The target was a DUF3168 domain-containing protein from Corynebacterium. Its site consisted mainly of two helical stretches and the loop following the first, and the binder was an antibody Fv. All structures and binding effects described here were computed, and none was measured experimentally.

Target sequence: MILSAANEIVTALHEAGIPATIDARNVTAPGCFVTVTDIEAASITWTDFTVQCEVIAVVRDLGGLADLYSLNEIVTDVTAALVQAGIQIDTISTNEQATPPSGGKLPAARFVVSTTVDITQSDSDKEQDNG

Starting Fv: VH: QVQLVQSGAEVKKPGASVKVSCKASGYTFTNYYMNWVRQAPRQGLEWMGMIAVKVGLARYAQKFKDRVTMTRDTSTSTVYMELSSLRSEDTAVYYCARMPRVLNDNDNREYWGQGTLVTVSS VL: DIVMTQTPLSLSVTPGQPASISCRSSESFLNSESNRLIYWYLHKPGQPPQLLIYLLSNRASGVPDRFSGSGSGTDFTLKISRVEAEDVGVYYCMQALQSPHTFGGGTKVEIK

The two are predicted to dock like this:
Amino acid sequence: MILSAANEIVTALHEAGIPATIDARNVTAPGCFVTVTDIEAASITWTDFTVQCEVIAVVRDLGGLADLYSLNEIVTDVTAALVQAGIQIDTISTNEQATPPSGGKLPAARFVVSTTVDITQSDSDKEQDNG
Amino acid sequence: QVQLVQSGAEVKKPGASVKVSCKASGYTFTNYYMNWVRQAPRQGLEWMGMIAVKVGLARYAQKFKDRVTMTRDTSTSTVYMELSSLRSEDTAVYYCARMPRVLNDNDNREYWGQGTLVTVSS
Amino acid sequence: DIVMTQTPLSLSVTPGQPASISCRSSESFLNSESNRLIYWYLHKPGQPPQLLIYLLSNRASGVPDRFSGSGSGTDFTLKISRVEAEDVGVYYCMQALQSPHTFGGGTKVEIK
Repeated sequence: MILSAANEIVTALHEAGIPATIDARNVTAPGCFVTVTDIEAASITWTDFTVQCEVIAVVRDLGGLADLYSLNEIVTDVTAALVQAGIQIDTISTNEQATPPSGGKLPAARFVVSTTVDITQSDSDKEQDNG
Repeated sequence: QVQLVQSGAEVKKPGASVKVSCKASGYTFTNYYMNWVRQAPRQGLEWMGMIAVKVGLARYAQKFKDRVTMTRDTSTSTVYMELSSLRSEDTAVYYCARMPRVLNDNDNREYWGQGTLVTVSS
Repeated sequence: DIVMTQTPLSLSVTPGQPASISCRSSESFLNSESNRLIYWYLHKPGQPPQLLIYLLSNRASGVPDRFSGSGSGTDFTLKISRVEAEDVGVYYCMQALQSPHTFGGGTKVEIK
């Protein structure tokens, strides 16, 4: 559940029509790789956690004008998707490179994002059966 | 209850523009994307683009990118799609559609407007 | 553009019998997470399209459980376990992996 924060971000990206994965071996260009980077307690009850994730957005570097999905475009689209989903963006770094499974180094942007997870909310609904 | 009510049918000449409205009610307007899809006579469905309503940023199919503008007015809960430089092949029924939101939402329904017929003829 | 190829183009089914509609993408862009970018719609004449399945396998609210979606790689399937008269119409798959989002060509389902 705390580690499901990456899946929530992937879902937000998918709802915006942006390819995304939590498995670095499956990253495609264009597309995003999402991973959890930090987990901190957000309340003294230890039921709320702040989960920090990275989103690495990668585009193809095909040269010429045939590729209309630029780094600036994916940054804009990922930003819009995260804000639309209510996911806090902490930083954006656009001077990055990434190496997807079948390619050389490609242009990339790195988003550091955070979200708060309440570990009692959805699981407690499922586990509050009488018994 | 969720409703999407579109503006009425329009007849246009080639080279003109059309602006179709889609008024939303019954939900938190800014929480959802709005898509625009069209269907020409005897053709399948065609995705035109989508707008992130909260931020007001739109994403268009490449085919329409130079001719389409999608906007919203949060004070009236209305999304607009404007298509310029109309051609006869733009004759179609145009739909707005609210996609389901999985994240932090109990409402898994997609809602569609009733459709707006735009006829382009000389 | 990603081409979505539907088969069959039309399907005539005896009421109460199962039906299966296939949709194949032109690219293997879908990995284990990206396979979720597939949607299924039913379009009846005189009505707006109706979403049946979103994100590969999730039924939209109010859609009967006789509808199910599945698939991986480039191959995706909509199944109707028992076809009813109200299921008549044209079914479309759609990919949302890449802009433009693209629909399949449609599968017309009729009752025999």

Residues are numbered sequentially along each chain, without an antibody numbering scheme. Each trial was made on the best design so far, called the template.

In the first trial, heavy-chain V53->Y in CDR-H2 seemed to leave predicted affinity about intact. Valine and tyrosine both made a backbone hydrogen bond to target Q84, which probably explains why the side chain mattered little. The pose shifted, rearranging contacts around target E15 and Q84, and the starting design remained the template.

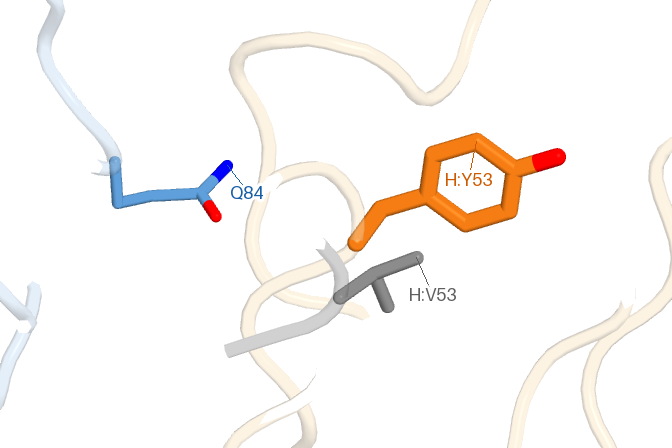
Heavy-chain V53->Y beside target Q84, with the old side chain gray, the new one orange and the target blue. Here and below, any dashes link polar atoms that lie close in one sampled model; some don't hold up in repeat predictions, and the text doesn't count them.

Light-chain L37->Y, applied to CDR-L1, yielded a far looser predicted binder. The leucine had rested against target H14, whereas the tyrosine variant could not be placed reliably on the target. The larger ring may have been too much for the space beside that histidine.

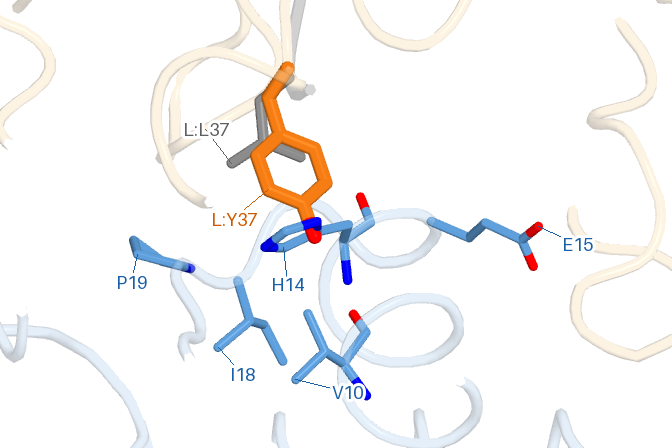
Light-chain L37->Y laid onto the earlier pose, near target H14, E15, I18 and P19.

For heavy-chain Y33->P in CDR-H1, modelled binding was far weaker than the template's. The tyrosine had spanned the two helices, touching target A16 and Q84, and without it no dependable binding mode emerged. Proline presumably could not cover that distance and may also have distorted the backbone.

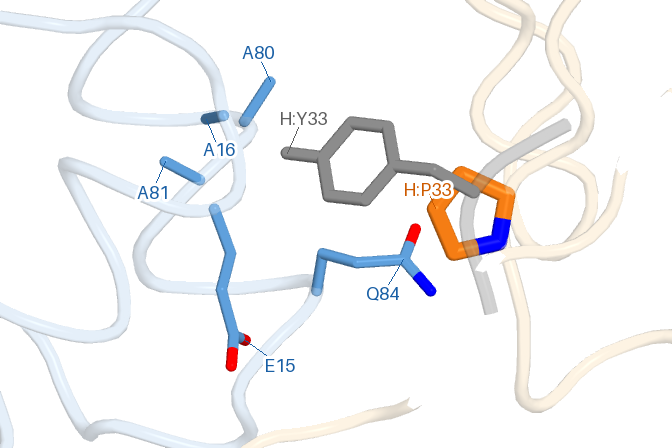
Heavy-chain Y33->P laid onto the earlier pose, near target E15, A16 and Q84.

The computed verdict on heavy-chain V102->R in CDR-H3 was improved binding. Arginine kept valine's packing and backbone hydrogen bond with target E15 and also reached target T11, so broader coverage of this helix was a plausible cause. Elsewhere, heavy-chain Y33 met target E15 and light-chain S99 formed a backbone hydrogen bond with target G17, while light-chain L97 eased off target P19. This variant became the template.

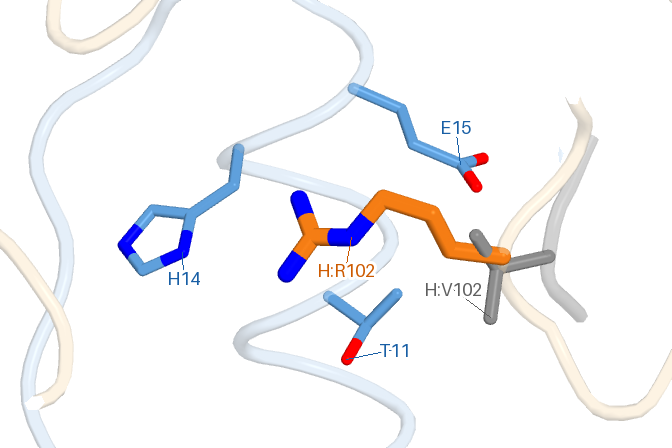
Heavy-chain V102->R with target T11, H14 and E15.

Once heavy-chain V55->N and R59->Y were made together in CDR-H2, the predicted interaction was severely undermined. The valine had lain against target A80, V83 and Q84. The arginine had formed a salt bridge with target D77 and hydrogen bonds to the backbone of target A16 and G17. The variant had no trustworthy pose, and this trial alone could not divide the blame.

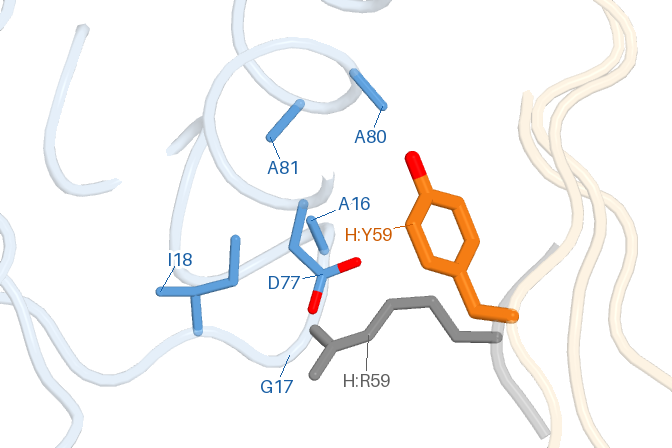
Heavy-chain R59->Y laid onto the earlier pose, near target A16, G17 and D77.

The heavy-chain V55->L change sharply decreased expected affinity. Leucine is hydrophobic too, yet no convincing complex formed. I suspect that the helical surface at target A80, V83 and Q84 needed the compact shape of valine as well as its nonpolar character.

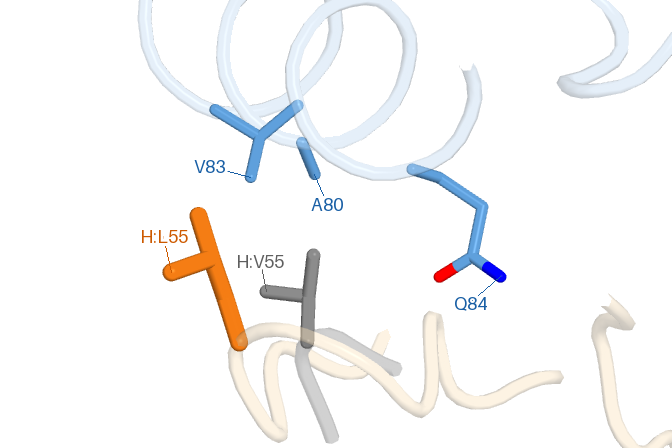
Heavy-chain V55->L with target A80, V83 and Q84.

Heavy-chain R59->P seemed to diminish predicted affinity greatly, and the variant's placement was uncertain. Proline could offer neither a charge to target D77 nor hydrogen-bond donors to the backbone of target A16 and G17, so it probably removed a link between the two halves of the site.

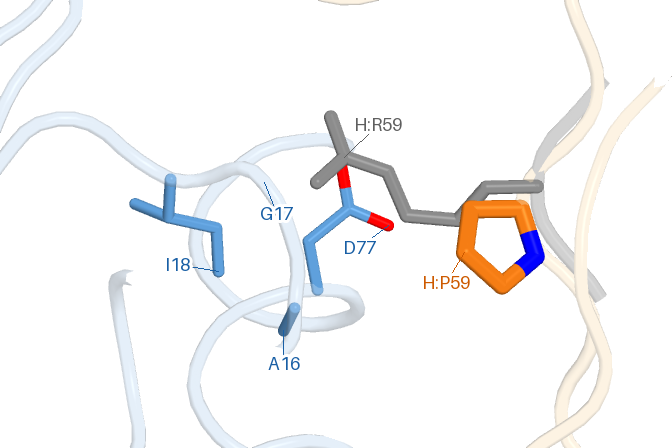
Heavy-chain R59->P laid onto the earlier pose, near target A16, G17, I18 and D77.

Heavy-chain A52->E in CDR-H2, applied with light-chain L97->E in CDR-L3, yielded a much looser modelled binder with no reliable pose. The alanine had sat against target Q84, while the leucine had only grazed target G17, I18 and P19. Crowding at the alanine's position or extra negative charge near an acidic site could have been responsible, but neither change was tested alone.

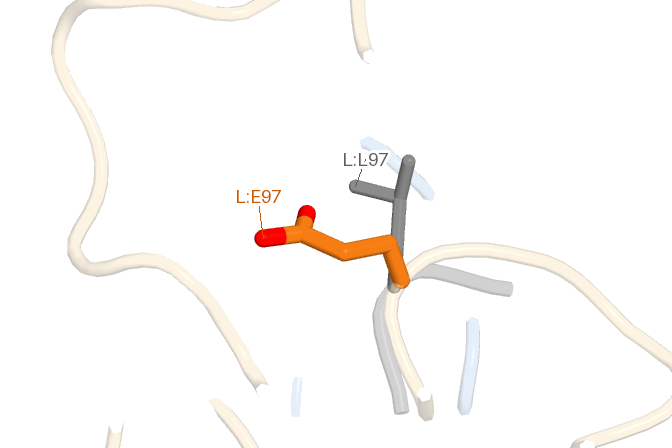
Light-chain L97->E laid onto the earlier pose, with no target residue close enough to draw.

With heavy-chain R102->K, predicted binding was weaker than the template's. Lysine kept the positive charge but only brushed target T11 and E15, losing the close packing and the backbone hydrogen bond. Charge alone was apparently insufficient here.

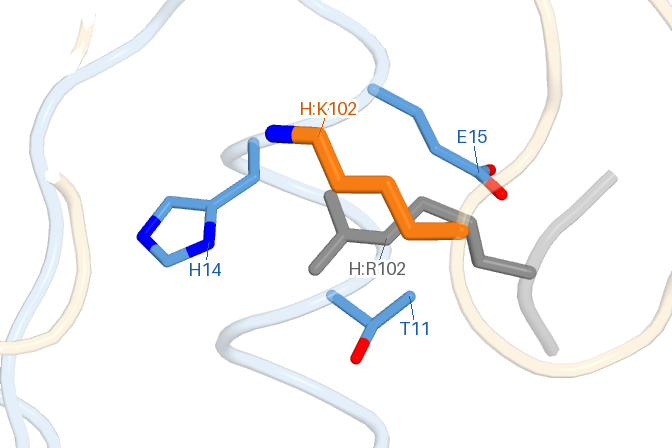
Heavy-chain R102->K with target T11, H14 and E15.

The verdict on heavy-chain L57->Y in CDR-H2 was better computed binding. Leucine had touched only target A80. Tyrosine kept that contact, extended to target T76 and hydrogen-bonded to target D77. A ring tipped with a hydroxyl seemed well suited to a helix with a small nonpolar patch beside a carboxylate. Light-chain L97 also settled back against target P19, and the change was carried into the template.

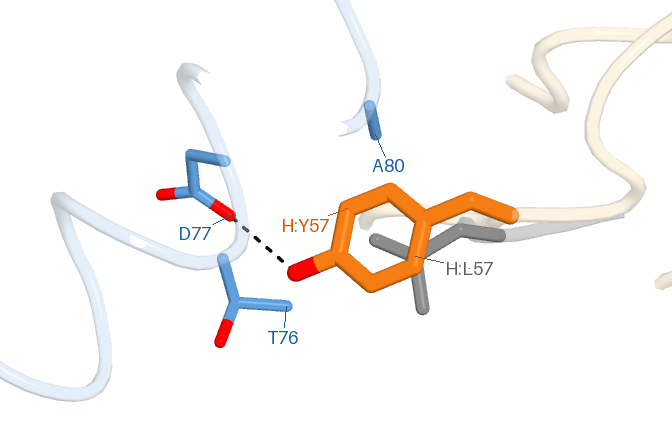
Heavy-chain L57->Y with target T76, D77 and A80.

Once heavy-chain R59->I was made, the modelled interaction was badly weakened, with no well-defined pose. In this template the arginine had lain against target D77, formed a salt bridge with it and hydrogen-bonded to the backbone of target A16. Isoleucine could supply neither polar interaction, which suggested that the earlier proline result reflected more than backbone strain.

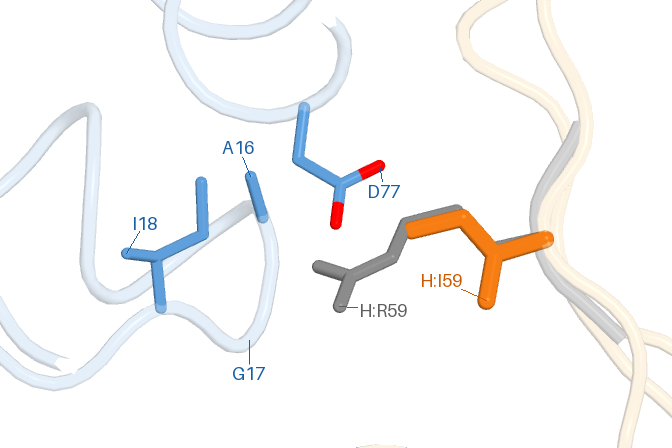
Heavy-chain R59->I laid onto the earlier pose, near target A16, G17, I18 and D77.

Together, heavy-chain Y57->L and R101->S did not appreciably alter predicted affinity. The restored leucine gave up target T76 and D77 and kept only A80. In CDR-H3, serine hydrogen-bonded to target E15, which the arginine had scarcely reached. Heavy-chain L103 also gained contact with target A12, while light-chain L97 lost target P19. The serine may have offset the loss of the tyrosine, but neither change was kept.

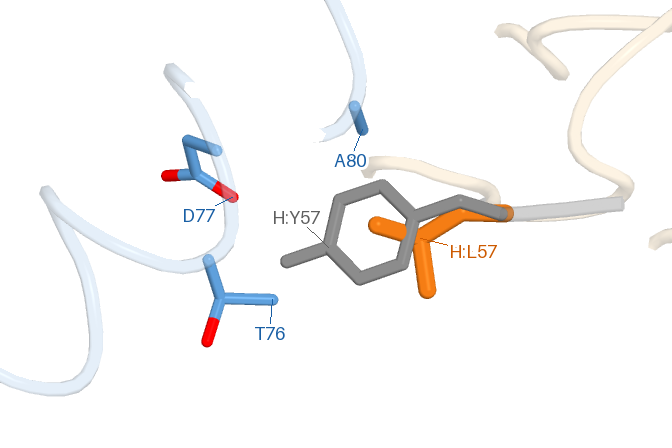
Heavy-chain Y57->L with target T76, D77 and A80.

Heavy-chain Y57->N appeared to lower modelled affinity. Asparagine still touched target A80 but lost the contact with target T76 and the hydrogen bond to D77. Although polar, it was probably too short to do the tyrosine's work.

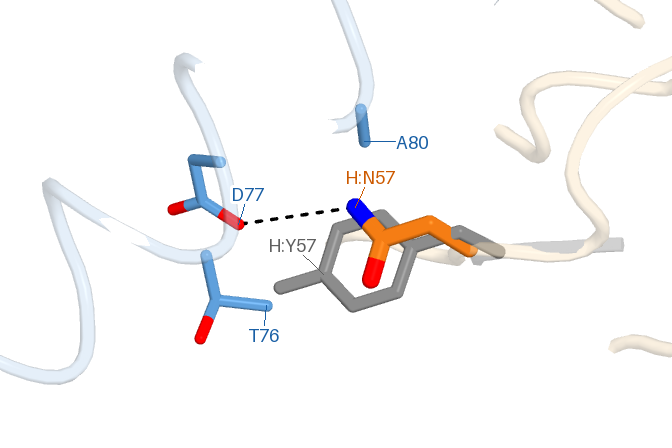
Heavy-chain Y57->N with target T76, D77 and A80.

Heavy-chain A52->Q gave a binder predicted to be far looser. Glutamine retained alanine's contact with target Q84 and added target A80, so the contacts did not explain the loss. One possibility is that a larger residue strained the close approach of CDR-H2 to the helix, which would also fit the earlier glutamate variant.

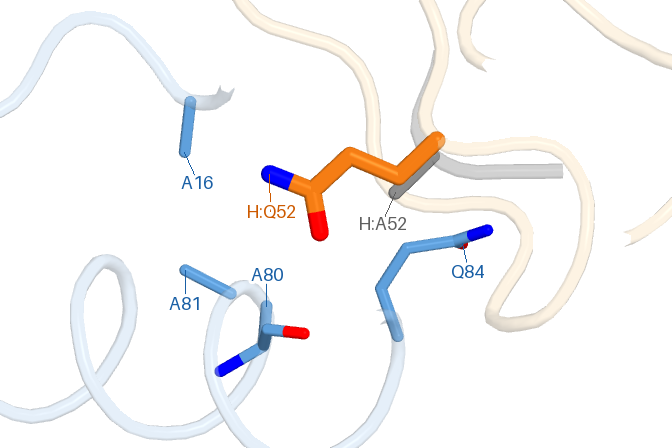
Heavy-chain A52->Q with target A16, A80, A81 and Q84.

For light-chain N31->D in CDR-L1 combined with light-chain S99->V in CDR-L3, computed binding was stronger than the template's. The asparagine had rested on target N26, whereas aspartate only skimmed target A20, T21 and N26. The valine made a backbone-to-backbone hydrogen bond with target G17, which serine had hardly touched in this template. Valine may have steadied the loop for that bond, though neither change could be credited separately. Both entered the template.

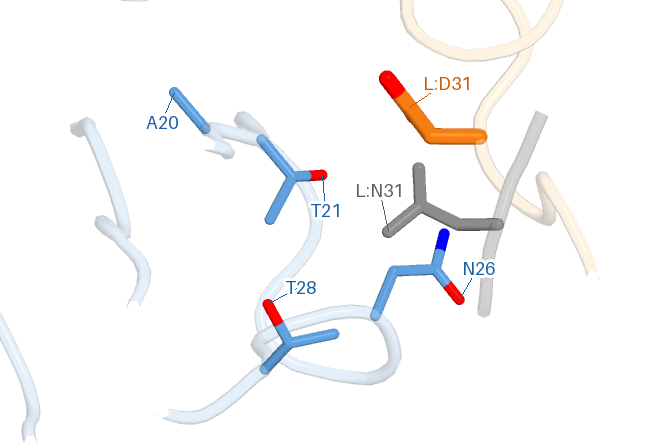
Light-chain N31->D with target A20, T21, N26 and T28.

The predicted verdict on heavy-chain R102->L was essentially unchanged binding. Arginine had by now formed a salt bridge with target E15. Leucine made a backbone hydrogen bond to it instead and still lay against both target T11 and E15. Since valine and lysine had each lacked that double packing, it seemed to matter more than charge. The template kept arginine.

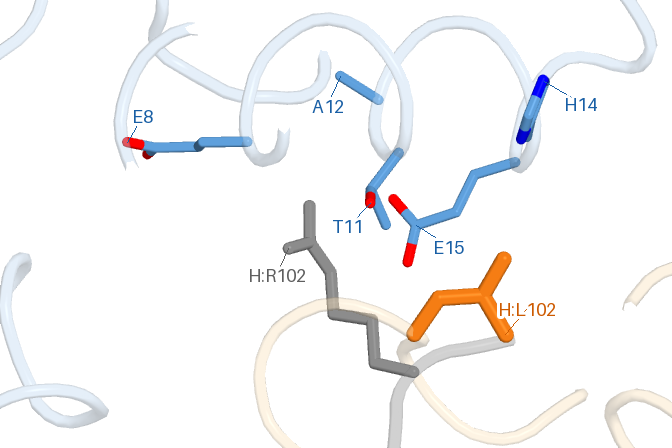
Heavy-chain R102->L with target E8, T11, A12, H14 and E15.

Once light-chain D31->Q was made, the modelled interaction was preserved at about the template's level. Glutamine reached target N26 more fully than aspartate had, and nearby light-chain E33 gained hydrogen bonds to target T21 and the backbone of target I22. These additions brought no clear benefit, suggesting that this edge of the interface contributed little, and the change was not kept.

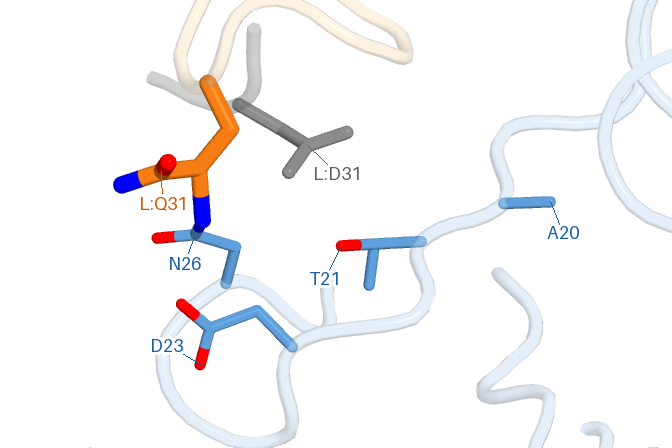
Light-chain D31->Q with target A20, T21, D23 and N26.

The best design overall carried heavy-chain L57->Y and V102->R with light-chain N31->D and S99->V. It had a confidently modelled interface and was predicted to bind far better than the start.

Final Fv: VH: QVQLVQSGAEVKKPGASVKVSCKASGYTFTNYYMNWVRQAPRQGLEWMGMIAVKVGYARYAQKFKDRVTMTRDTSTSTVYMELSSLRSEDTAVYYCARMPRRLNDNDNREYWGQGTLVTVSS VL: DIVMTQTPLSLSVTPGQPASISCRSSESFLDSESNRLIYWYLHKPGQPPQLLIYLLSNRASGVPDRFSGSGSGTDFTLKISRVEAEDVGVYYCMQALQVPHTFGGGTKVEIK

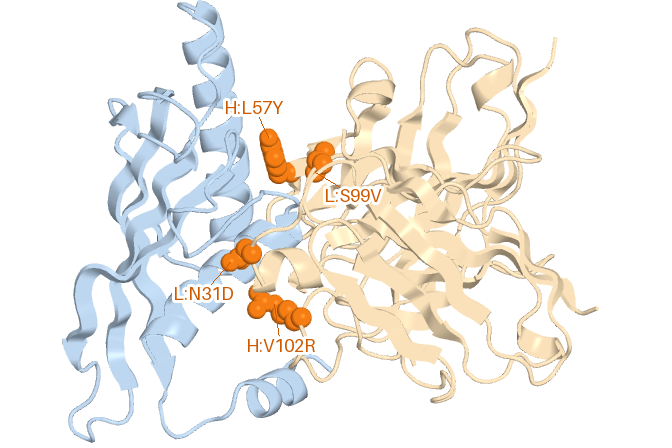
The whole final complex, with the target pale blue, the binder pale orange and side chains differing from the start as orange spheres.

Taken together, the predictions favored a binder that fitted CDR-H2 closely against the target helix running from T76 to Q84. That meant a small alanine at heavy-chain 52, a compact valine at heavy-chain 55 and backbone hydrogen bonds to target Q84, with some freedom of side chain at heavy-chain 53. Target D77 was best served by a tyrosine at heavy-chain 57 and an arginine at heavy-chain 59. That arginine and the aromatic heavy-chain Y33 also tied the two helices together.

On the other helix, the predictions favored a side chain at heavy-chain 102 that covered both target T11 and E15, as arginine and leucine did, and a leucine at light-chain 37 against target H14. Along the target loop, they favored valine at light-chain 99, with its backbone bond to target G17, paired with either aspartate or glutamine at light-chain 31. The changes to avoid were extra bulk at heavy-chain 52 or 55 or light-chain 37, proline at heavy-chain 33, a short polar residue at heavy-chain 57, lysine at heavy-chain 102 and loss of the arginine at heavy-chain 59.